# Changing a nanobody against a NYN domain-containing protein

The target is a NYN domain-containing protein from Modestobacter marinus.

Target sequence: PCQDPSGTPLTKNWEVLVDRAGLFVDAGYLLSEGAKLILGTGKRSEIEVKVGALANSLMELVQEESDLPLLRTYWYDGCWSNRLTTEHENVREVPLVKLRLGKMTPSGQKGVDSLIFRDLTTLARERAIATAYLVAGDEDLREAVTMAQDLGVQVTLVTVIPADRLNTSEALVNEADLVVDLEASWLAPHFKLREDAKPAD

Starting nanobody, numbered sequentially along the chain: DVQLVESGGGVVQPGGSLRLSCVASGYPIKYMSMGWYRQAPGKEREKVAHIRNKNNIKYADSAKGRFTISRDESKNTVYLQMNSLRPEDTAAYYCRAFSYAEGTTYWGQGTLVTVSS

Predicted complex (target, then binder):
């Protein structure tokens, strides 16, 4: 079969610092909104997703759009237990993927958004990435986008497309430098109803 | 599963044109990112163009303005129209497909393009 997606290393016979892209994925947003668009239900308990293929597909999209090698993909999700789920184990096995789990607290505000904020601004401040791709829709991330931009990082928002974009904050869309919409044809292969889930909303 | 068969290569004089075709089987190209790469003797394989859909097309600098990538979903085929060919375009041209469902890449066997007097 074909070569793996990563191909040849970008640094070989000489030490050259090259610009790199960072990918920051709010899994809750992506999986719920994707499933809602494709299957009519955003309930993650009712869907089955091949998260490895999905992560590789996002990484391919970023490399296609940016023409830059990826530094790393951050995969953010909430977690109620001390043990990784099968889904989390599968996604973190993908090369260049770093799993970040937010602990659910009474405040809820120290979950995924706080981790994205910290990682994005840290990488921007350290000049580790030239461009960031953010898969998210929460207005609370607008300040993280602004801060990364002020530090010289171009931010592309990657969204799940509904016709009216109601699943994604208008403020976040307006703040990003660029927007890439994930269309139904791109999303459809990734989402299926679970075998034990009866037809329901 | 996915098989890619290229055709349309050949020998052409500088300034000439060729149209490459890549017929995909086993899966609809609607659900794949399709592209063309090339490899000249002794050189590394390099991207020429890719198409994710009609609104998402990108060309390498060496191809801009001379080459056009397109697709026909009804024939499950991707094309590369190459105009104003130069000797440095001489290479084996490979079709590439990235399957969203599998998260993996497929390559064709290649078709040879020779531009010479």
């Amino acid at each position: 079969p074909c070569q793996d997606p990563s191909g040849t290393p970008l640094t070989k016979n000489w030490e050259v610092l090259v610009d790199r892209a960072g990918l920051f994925v709010d899994a809750g947003y992506l999986l719920s909104e994707g499933a809602k668009l494709i299957l009519g239900t955003g309930k993650r308990s009712e869907i089955e997703v091949k998260v490895g293929a999905l992560a590789n597909s996002l990484m391919e999209l970023v490399q296609e759009e940016s023409d830059l090698p990826l530094l790393r993909t951050y995969w953010y999700d909430g977690c109620w237990s001390n043990r990784l789920t099968t889904e989390h184990e599968n996604v973190r096995e993908v090369p260049l993927v770093k799993l970040r789990l937010g602990k659910m607290t009474p405040s809820g505000q120290k979950g995924v958004d706080s981790l994205i904020f910290r990682d994005l601004t840290t990488l921007a401040r350290e000049r580790a990435i030239a461009t960031a791709y953010l898969v998210a829709g929460d207005e609370d991330l607008r300040e993280a986008v602004t801060m990364a931009q002020d530090l010289g990082v171009q931010v592309t928002l990657v969204t799940v497309i509904p016709a009216d974009r109601l699943n994604t904050s208008e403020a976040l869309v307006n703040e990003a430098d660029l927007v890439v919409d994930l269309e139904a044809s791109w999303l459809a292969p990734h989402f299926k109803l679970r075998e034990d889930a009866k037809p329901a909303d | 599963d996915v098989q890619l068969v290229e055709s349309g290569g050949g020998v052409v004089q500088p300034g000439g044109s060729l149209r490459l075709s890549c017929v995909a089987s086993g899966y609809p190209i609607k659900y794949m990112s399709m592209g063309w790469y090339r490899q000249a003797p002794g050189k590394e394989r390099e991207k020429v163009a890719h198409i994710r859909n009609k609104n998402n097309i990108k060309y390498a600098d060496s191809a801009k303005g001379r080459f056009t990538i397109s697709r026909d979903e009804s024939k499950n085929t991707v094309y590369l129209q190459m105009n104003s060919l130069r000797p440095e375009d001489t290479a084996a041209y490979y079709c590439r497909a990235f399957s969203y469902a599998e998260g993996t890449t497929y390559w064709g066997q290649g078709t040879l393009v020779t531009v010479s007097s």

The structures and outcomes here are all predictions, with no experimental measurement behind them.

## Tyrosine 31 to serine, serine 33 to glutamine, asparagine 56 to isoleucine

This variant ranks far lower than the starting design, which remains the incumbent. In the nanobody's CDR1 loop, Tyr31 originally rests against target Ser185 and Pro189, and Ser33 hydrogen-bonds to target Glu64. Asn56 of CDR2 only grazes target Glu65. The variant cannot be placed reliably. Losing the ring or crowding position 33 could be responsible.

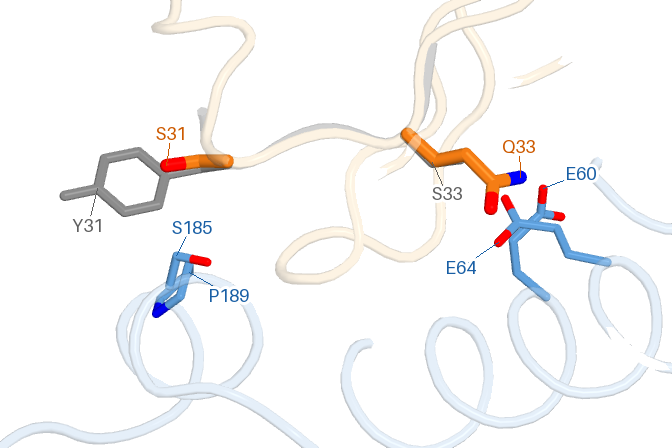
Tyrosine 31 to serine and serine 33 to glutamine, overlaid on the incumbent's pose, with old side chains gray, new ones orange and target Glu60, Glu64, Ser185 and Pro189 blue. Throughout, dashed lines are the polar contacts of just the one model drawn; the discussion ignores those that don't recur across predictions.

## Tyrosine 100 to arginine, glutamate 102 to threonine, threonine 105 to tyrosine

These CDR3 changes are computed to be strongly unfavorable, leaving no dependable binding mode. The incumbent's Tyr100 lies against target Trp186, and its backbone hydrogen-bonds to target Ser57 and His190. Binder Glu102 and Thr105 make little or no contact, so replacing the ring with a flexible, charged chain is the likeliest cause.

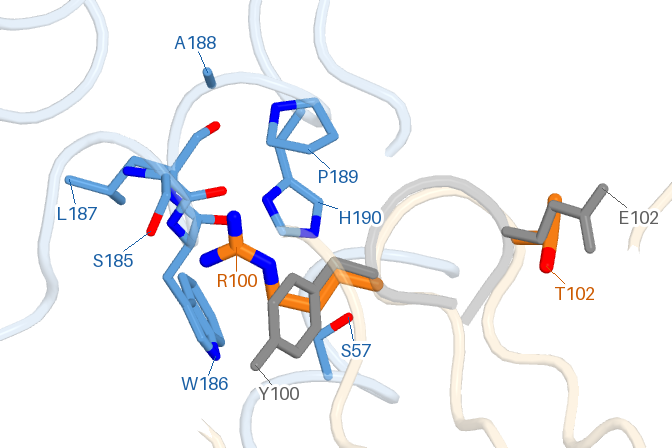
Tyrosine 100 to arginine and glutamate 102 to threonine, overlaid on the incumbent's pose near target Ser57, Trp186 and His190.

## Arginine 52 to lysine

The modelled interface deteriorates sharply. Arg52 in CDR2 leans on target Leu61 and forms salt bridges with target Glu64 and Glu65, whereas lysine yields no trustworthy pose. Both are positive, so charge alone seems insufficient. Arginine's longer reach and flat guanidinium group, which donates hydrogen bonds in several directions, probably matter.

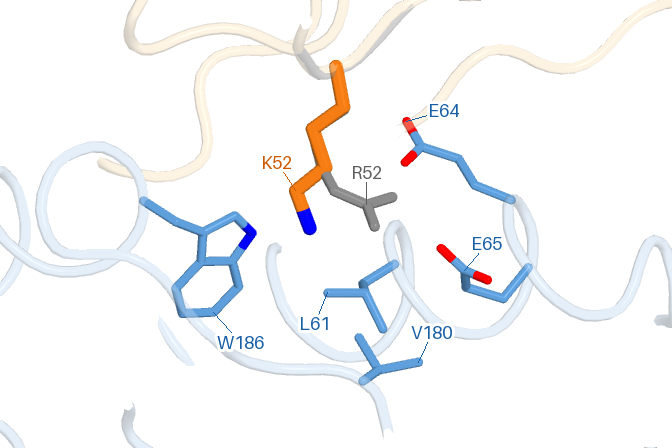
Arginine 52 to lysine, overlaid on the incumbent's pose near target Leu61, Glu64 and Glu65.

## Arginine 52 to lysine, glycine 103 to serine, tyrosine 106 to phenylalanine

Again the variant ranks far lower, and its placement is uncertain. In the incumbent's CDR3, Gly103 skims target Ala53, Asn56 and Ser57, while Tyr106 has no lasting contact. Changing them fails to compensate for the lysine, which is damaging by itself.

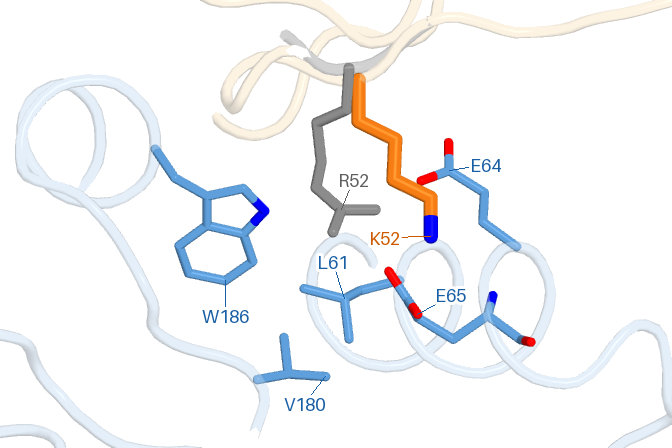
Arginine 52 to lysine in this variant, overlaid on the incumbent's pose beside target Leu61, Glu64 and Glu65.

## Tyrosine 100 to leucine, glycine 103 to leucine, tyrosine 106 to tryptophan

This combination is computed to be highly unfavorable, and no convincing complex emerges. Leucine is hydrophobic but lacks the flat ring that binder Tyr100 offers target Trp186. A leucine at binder position 103 may also crowd the target helix around Ser57. The effects cannot be separated.

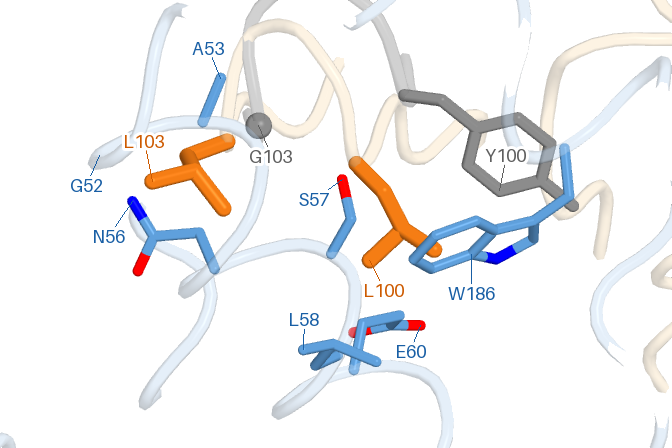
Tyrosine 100 and glycine 103 to leucine, overlaid on the incumbent's pose near target Ala53, Ser57 and Trp186.

## Alanine 101 to glycine

The modelled interface improves, and this variant becomes the incumbent. Ala101 in CDR3 brushes target Lys50, Ala53 and Pro189; glycine keeps those light contacts and adds one with target His190. Elsewhere, binder Asn53 gains a hydrogen bond to target Glu183. Removing the methyl group frees the backbone, which may let the nanobody settle more comfortably.

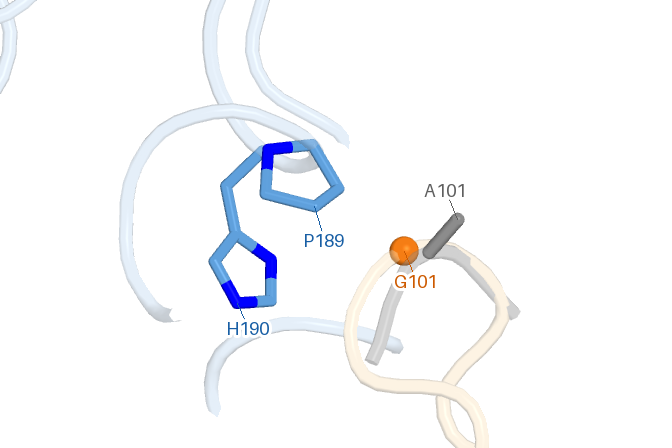
Alanine 101 to glycine beside target Pro189 and His190.

## Tyrosine 27 to isoleucine, phenylalanine 98 to lysine, glycine 101 to glutamate

The result ranks far below the new incumbent. Phe98 in CDR3 covers target Asn56, Ser57 and Glu60. Lysine trades that packing for a salt bridge to Glu60, while binder Arg96 loses its own, suggesting competition for one partner. Binder Glu101 now presses on target Pro189, and Ile27 in CDR1 loses the tyrosine's faint contact with that proline. The new contacts apparently do not repay the losses.

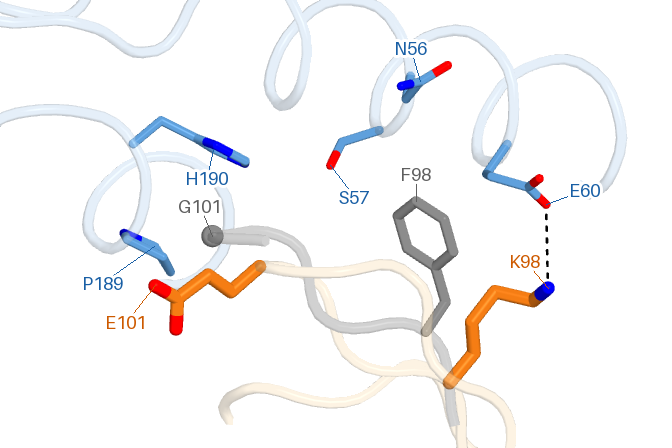
Glycine 101 to glutamate and phenylalanine 98 to lysine, with target Asn56, Ser57, Glu60 and Pro189.

## Tyrosine 31 to isoleucine

On its own, this change is computed to be very unfavorable. Binder Tyr31 sits against target Ser185 and Pro189, but isoleucine holds no stable contact. Aromatic faces pack well on proline rings, and a shorter, branched chain probably cannot cover the same patch.

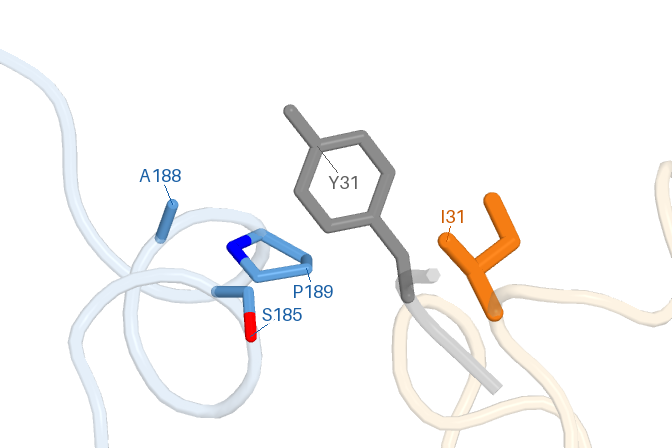
Tyrosine 31 to isoleucine, with target Ser185, Ala188 and Pro189.

## Isoleucine 29 to leucine, lysine 54 to glutamate, threonine 104 to leucine

This variant ranks higher, and all three changes carry forward. None of these positions, one in each CDR, steadily contacts the target before or after. Nearby, binder Ser33 shifts its hydrogen bond from target Glu64 to Glu60. Glu64 loses its salt bridge to binder Arg52 but gains one to framework Lys47, plus a hydrogen bond to framework Tyr37. The benefit looks indirect and cannot be assigned to one change.

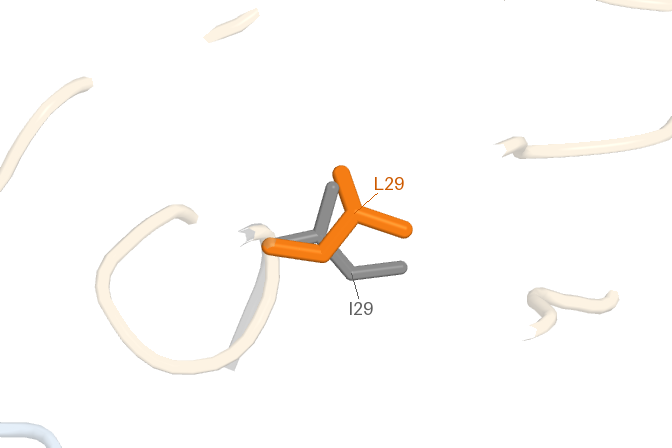
Isoleucine 29 to leucine, with no target residue close enough to draw.

## Lysine 58 to valine, phenylalanine 98 to leucine, tyrosine 100 to phenylalanine

Here the modelled interface deteriorates severely, with no reliable placement. Valine cannot reproduce the salt bridge from CDR2 Lys58 to target Asp67, or its hydrogen bond to the backbone of target Glu65. CDR3 simultaneously loses a ring at 98 and a hydroxyl at 100. Any of these losses could contribute.

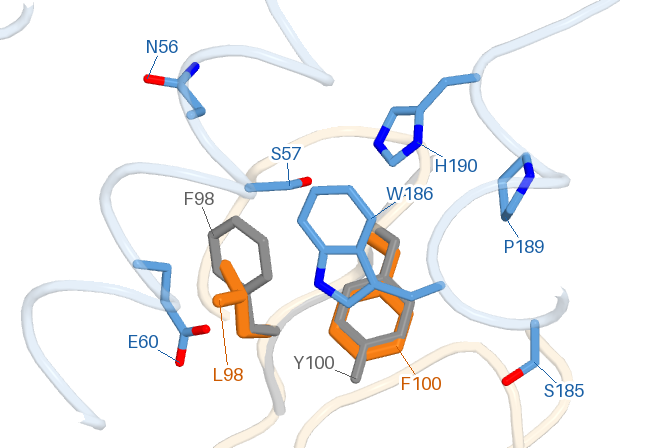
Tyrosine 100 to phenylalanine and phenylalanine 98 to leucine, overlaid on the incumbent's pose near target Ser57, Glu60 and Trp186.

## Serine 33 to histidine

Histidine ranks far lower. Binder Ser33 hydrogen-bonds to target Glu60, while histidine bonds to both Glu60 and Glu64 and rests against the latter. These added contacts do not explain the outcome, though a bulky ring may fit poorly among the surrounding salt bridges.

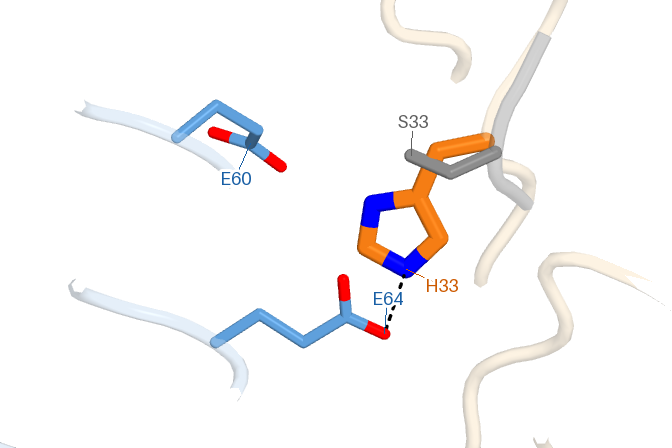
Serine 33 to histidine, with target Glu60 and Glu64.

## Tyrosine 31 to histidine, histidine 50 to phenylalanine, glycine 103 to proline

Together these are computed to be strongly unfavorable, and the pose becomes uncertain. Histidine offers target Pro189 a smaller, more polar ring. His50 in CDR2 lies against target Glu64, whose charge may be poorly served by phenylalanine. Proline also restricts the CDR3 backbone, giving a third possible cause.

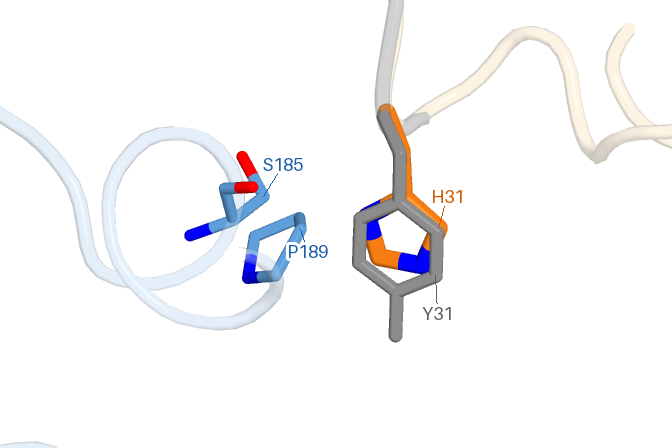
Tyrosine 31 to histidine, overlaid on the incumbent's pose near target Ser185 and Pro189.

## Lysine 58 to glutamate, arginine 96 to alanine, tyrosine 100 to proline

The variant ranks much lower and finds no credible binding mode. Binder Lys58 pairs with target Asp67, and Arg96 in CDR3 now pairs with target Glu60 and Glu64. Reversing one charge and deleting the other probably mismatches this acidic surface, while proline removes the aromatic partner of target Trp186.

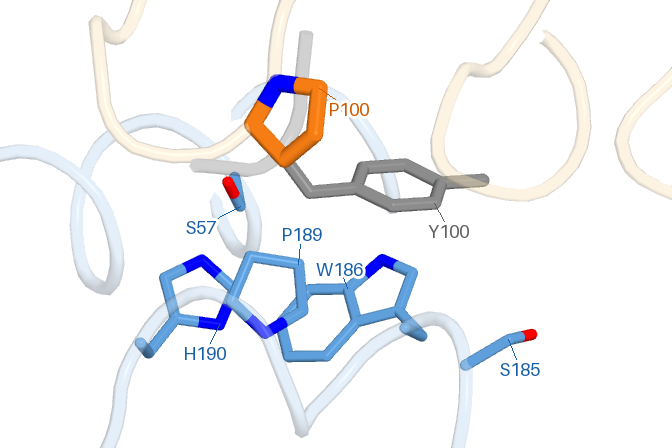
Tyrosine 100 to proline, overlaid on the incumbent's pose near target Ser57, Trp186 and His190.

## Tyrosine 31 to tryptophan, lysine 58 to arginine, arginine 96 to lysine

The ranking is essentially unchanged, so the incumbent stays. Binder Trp31 keeps the packing against target Pro189 but not Ser185. Arg58 retains the bridge to target Asp67 and adds contacts with target Glu65 and the Glu64 backbone. Lys96 bridges to target Glu64 but no longer to Glu60. With aromaticity and charge preserved, gains and losses may cancel.

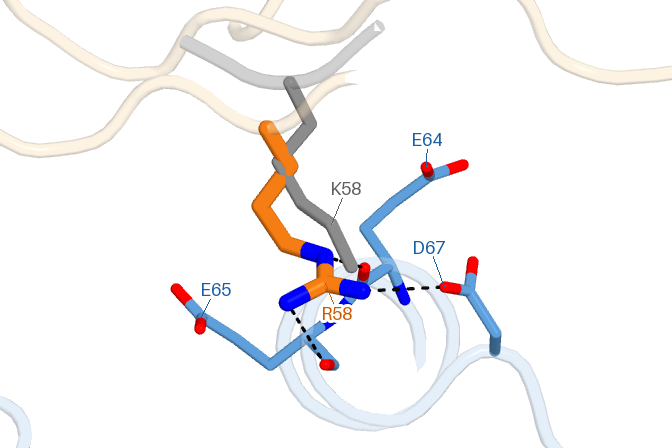
Lysine 58 to arginine, with target Glu64, Glu65 and Asp67.

## Methionine 34 to alanine, serine 99 to alanine, threonine 105 to lysine

This set is computed to be favorable and is kept. Position 34 in CDR1 and positions 99 and 105 in CDR3 make no persistent target contact in either form, and binder Ser33 loses its hydrogen bond to target Glu60. The contacts leave the gain unexplained; altered loop shape is one possibility.

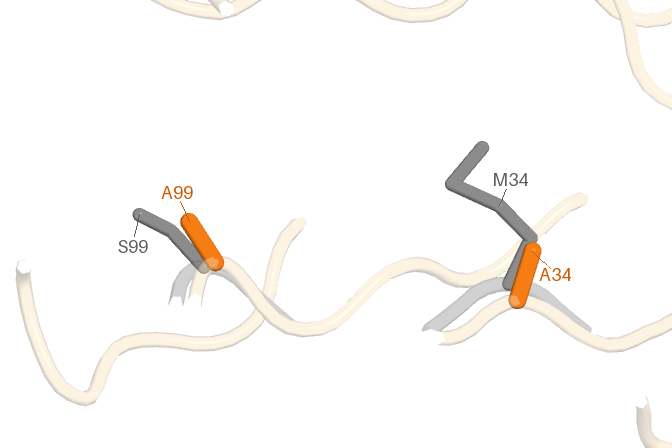
Methionine 34 and serine 99 to alanine, with no target residue near enough to draw.

## The resulting design and what the predictions favor

The best design ranks far higher than the start and carries Leu29, Ala34, Glu54, Ala99, Gly101, Leu104 and Lys105.

Final sequence: DVQLVESGGGVVQPGGSLRLSCVASGYPLKYMSAGWYRQAPGKEREKVAHIRNENNIKYADSAKGRFTISRDESKNTVYLQMNSLRPEDTAAYYCRAFAYGEGLKYWGQGTLVTVSS

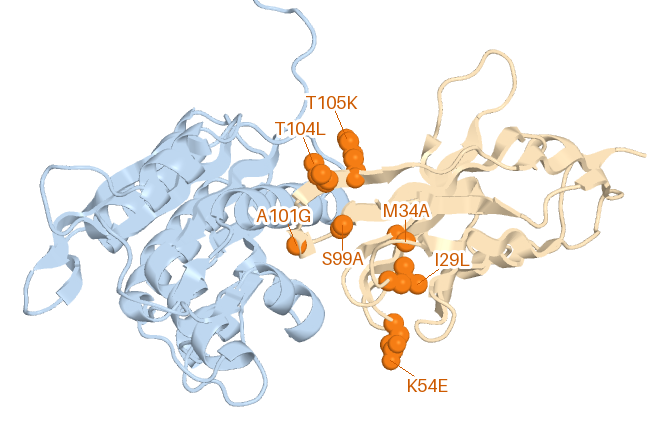
The final complex, with the target pale blue, the nanobody pale orange and side chains that differ from the start as orange spheres.

The predictions favor positive side chains facing the target's acidic Glu60, Glu64, Glu65 and Asp67, supplied by binder Lys47, Arg52, Lys58 and Arg96. Position 52 prefers arginine to lysine, whereas 58 and 96 tolerate exchanging the two in one combined variant. Binder His50 lies against target Glu64, and Arg52 and Asn53 engage target Glu183.

They also favor aromatic rings on the binder: Tyr31 against target Pro189, Phe98 across the target helix at Asn56, Ser57 and Glu60, and Tyr100 against target Trp186. Only position 31 is tested alone among these. Small residues appear to suit binder positions 33 and 101.

For predicted binding, avoid removing these rings, stripping the positive charges or enlarging position 33, even when new contacts appear. The computed gains come from changes at or beyond the edge of the interface, with its central side chains left in place.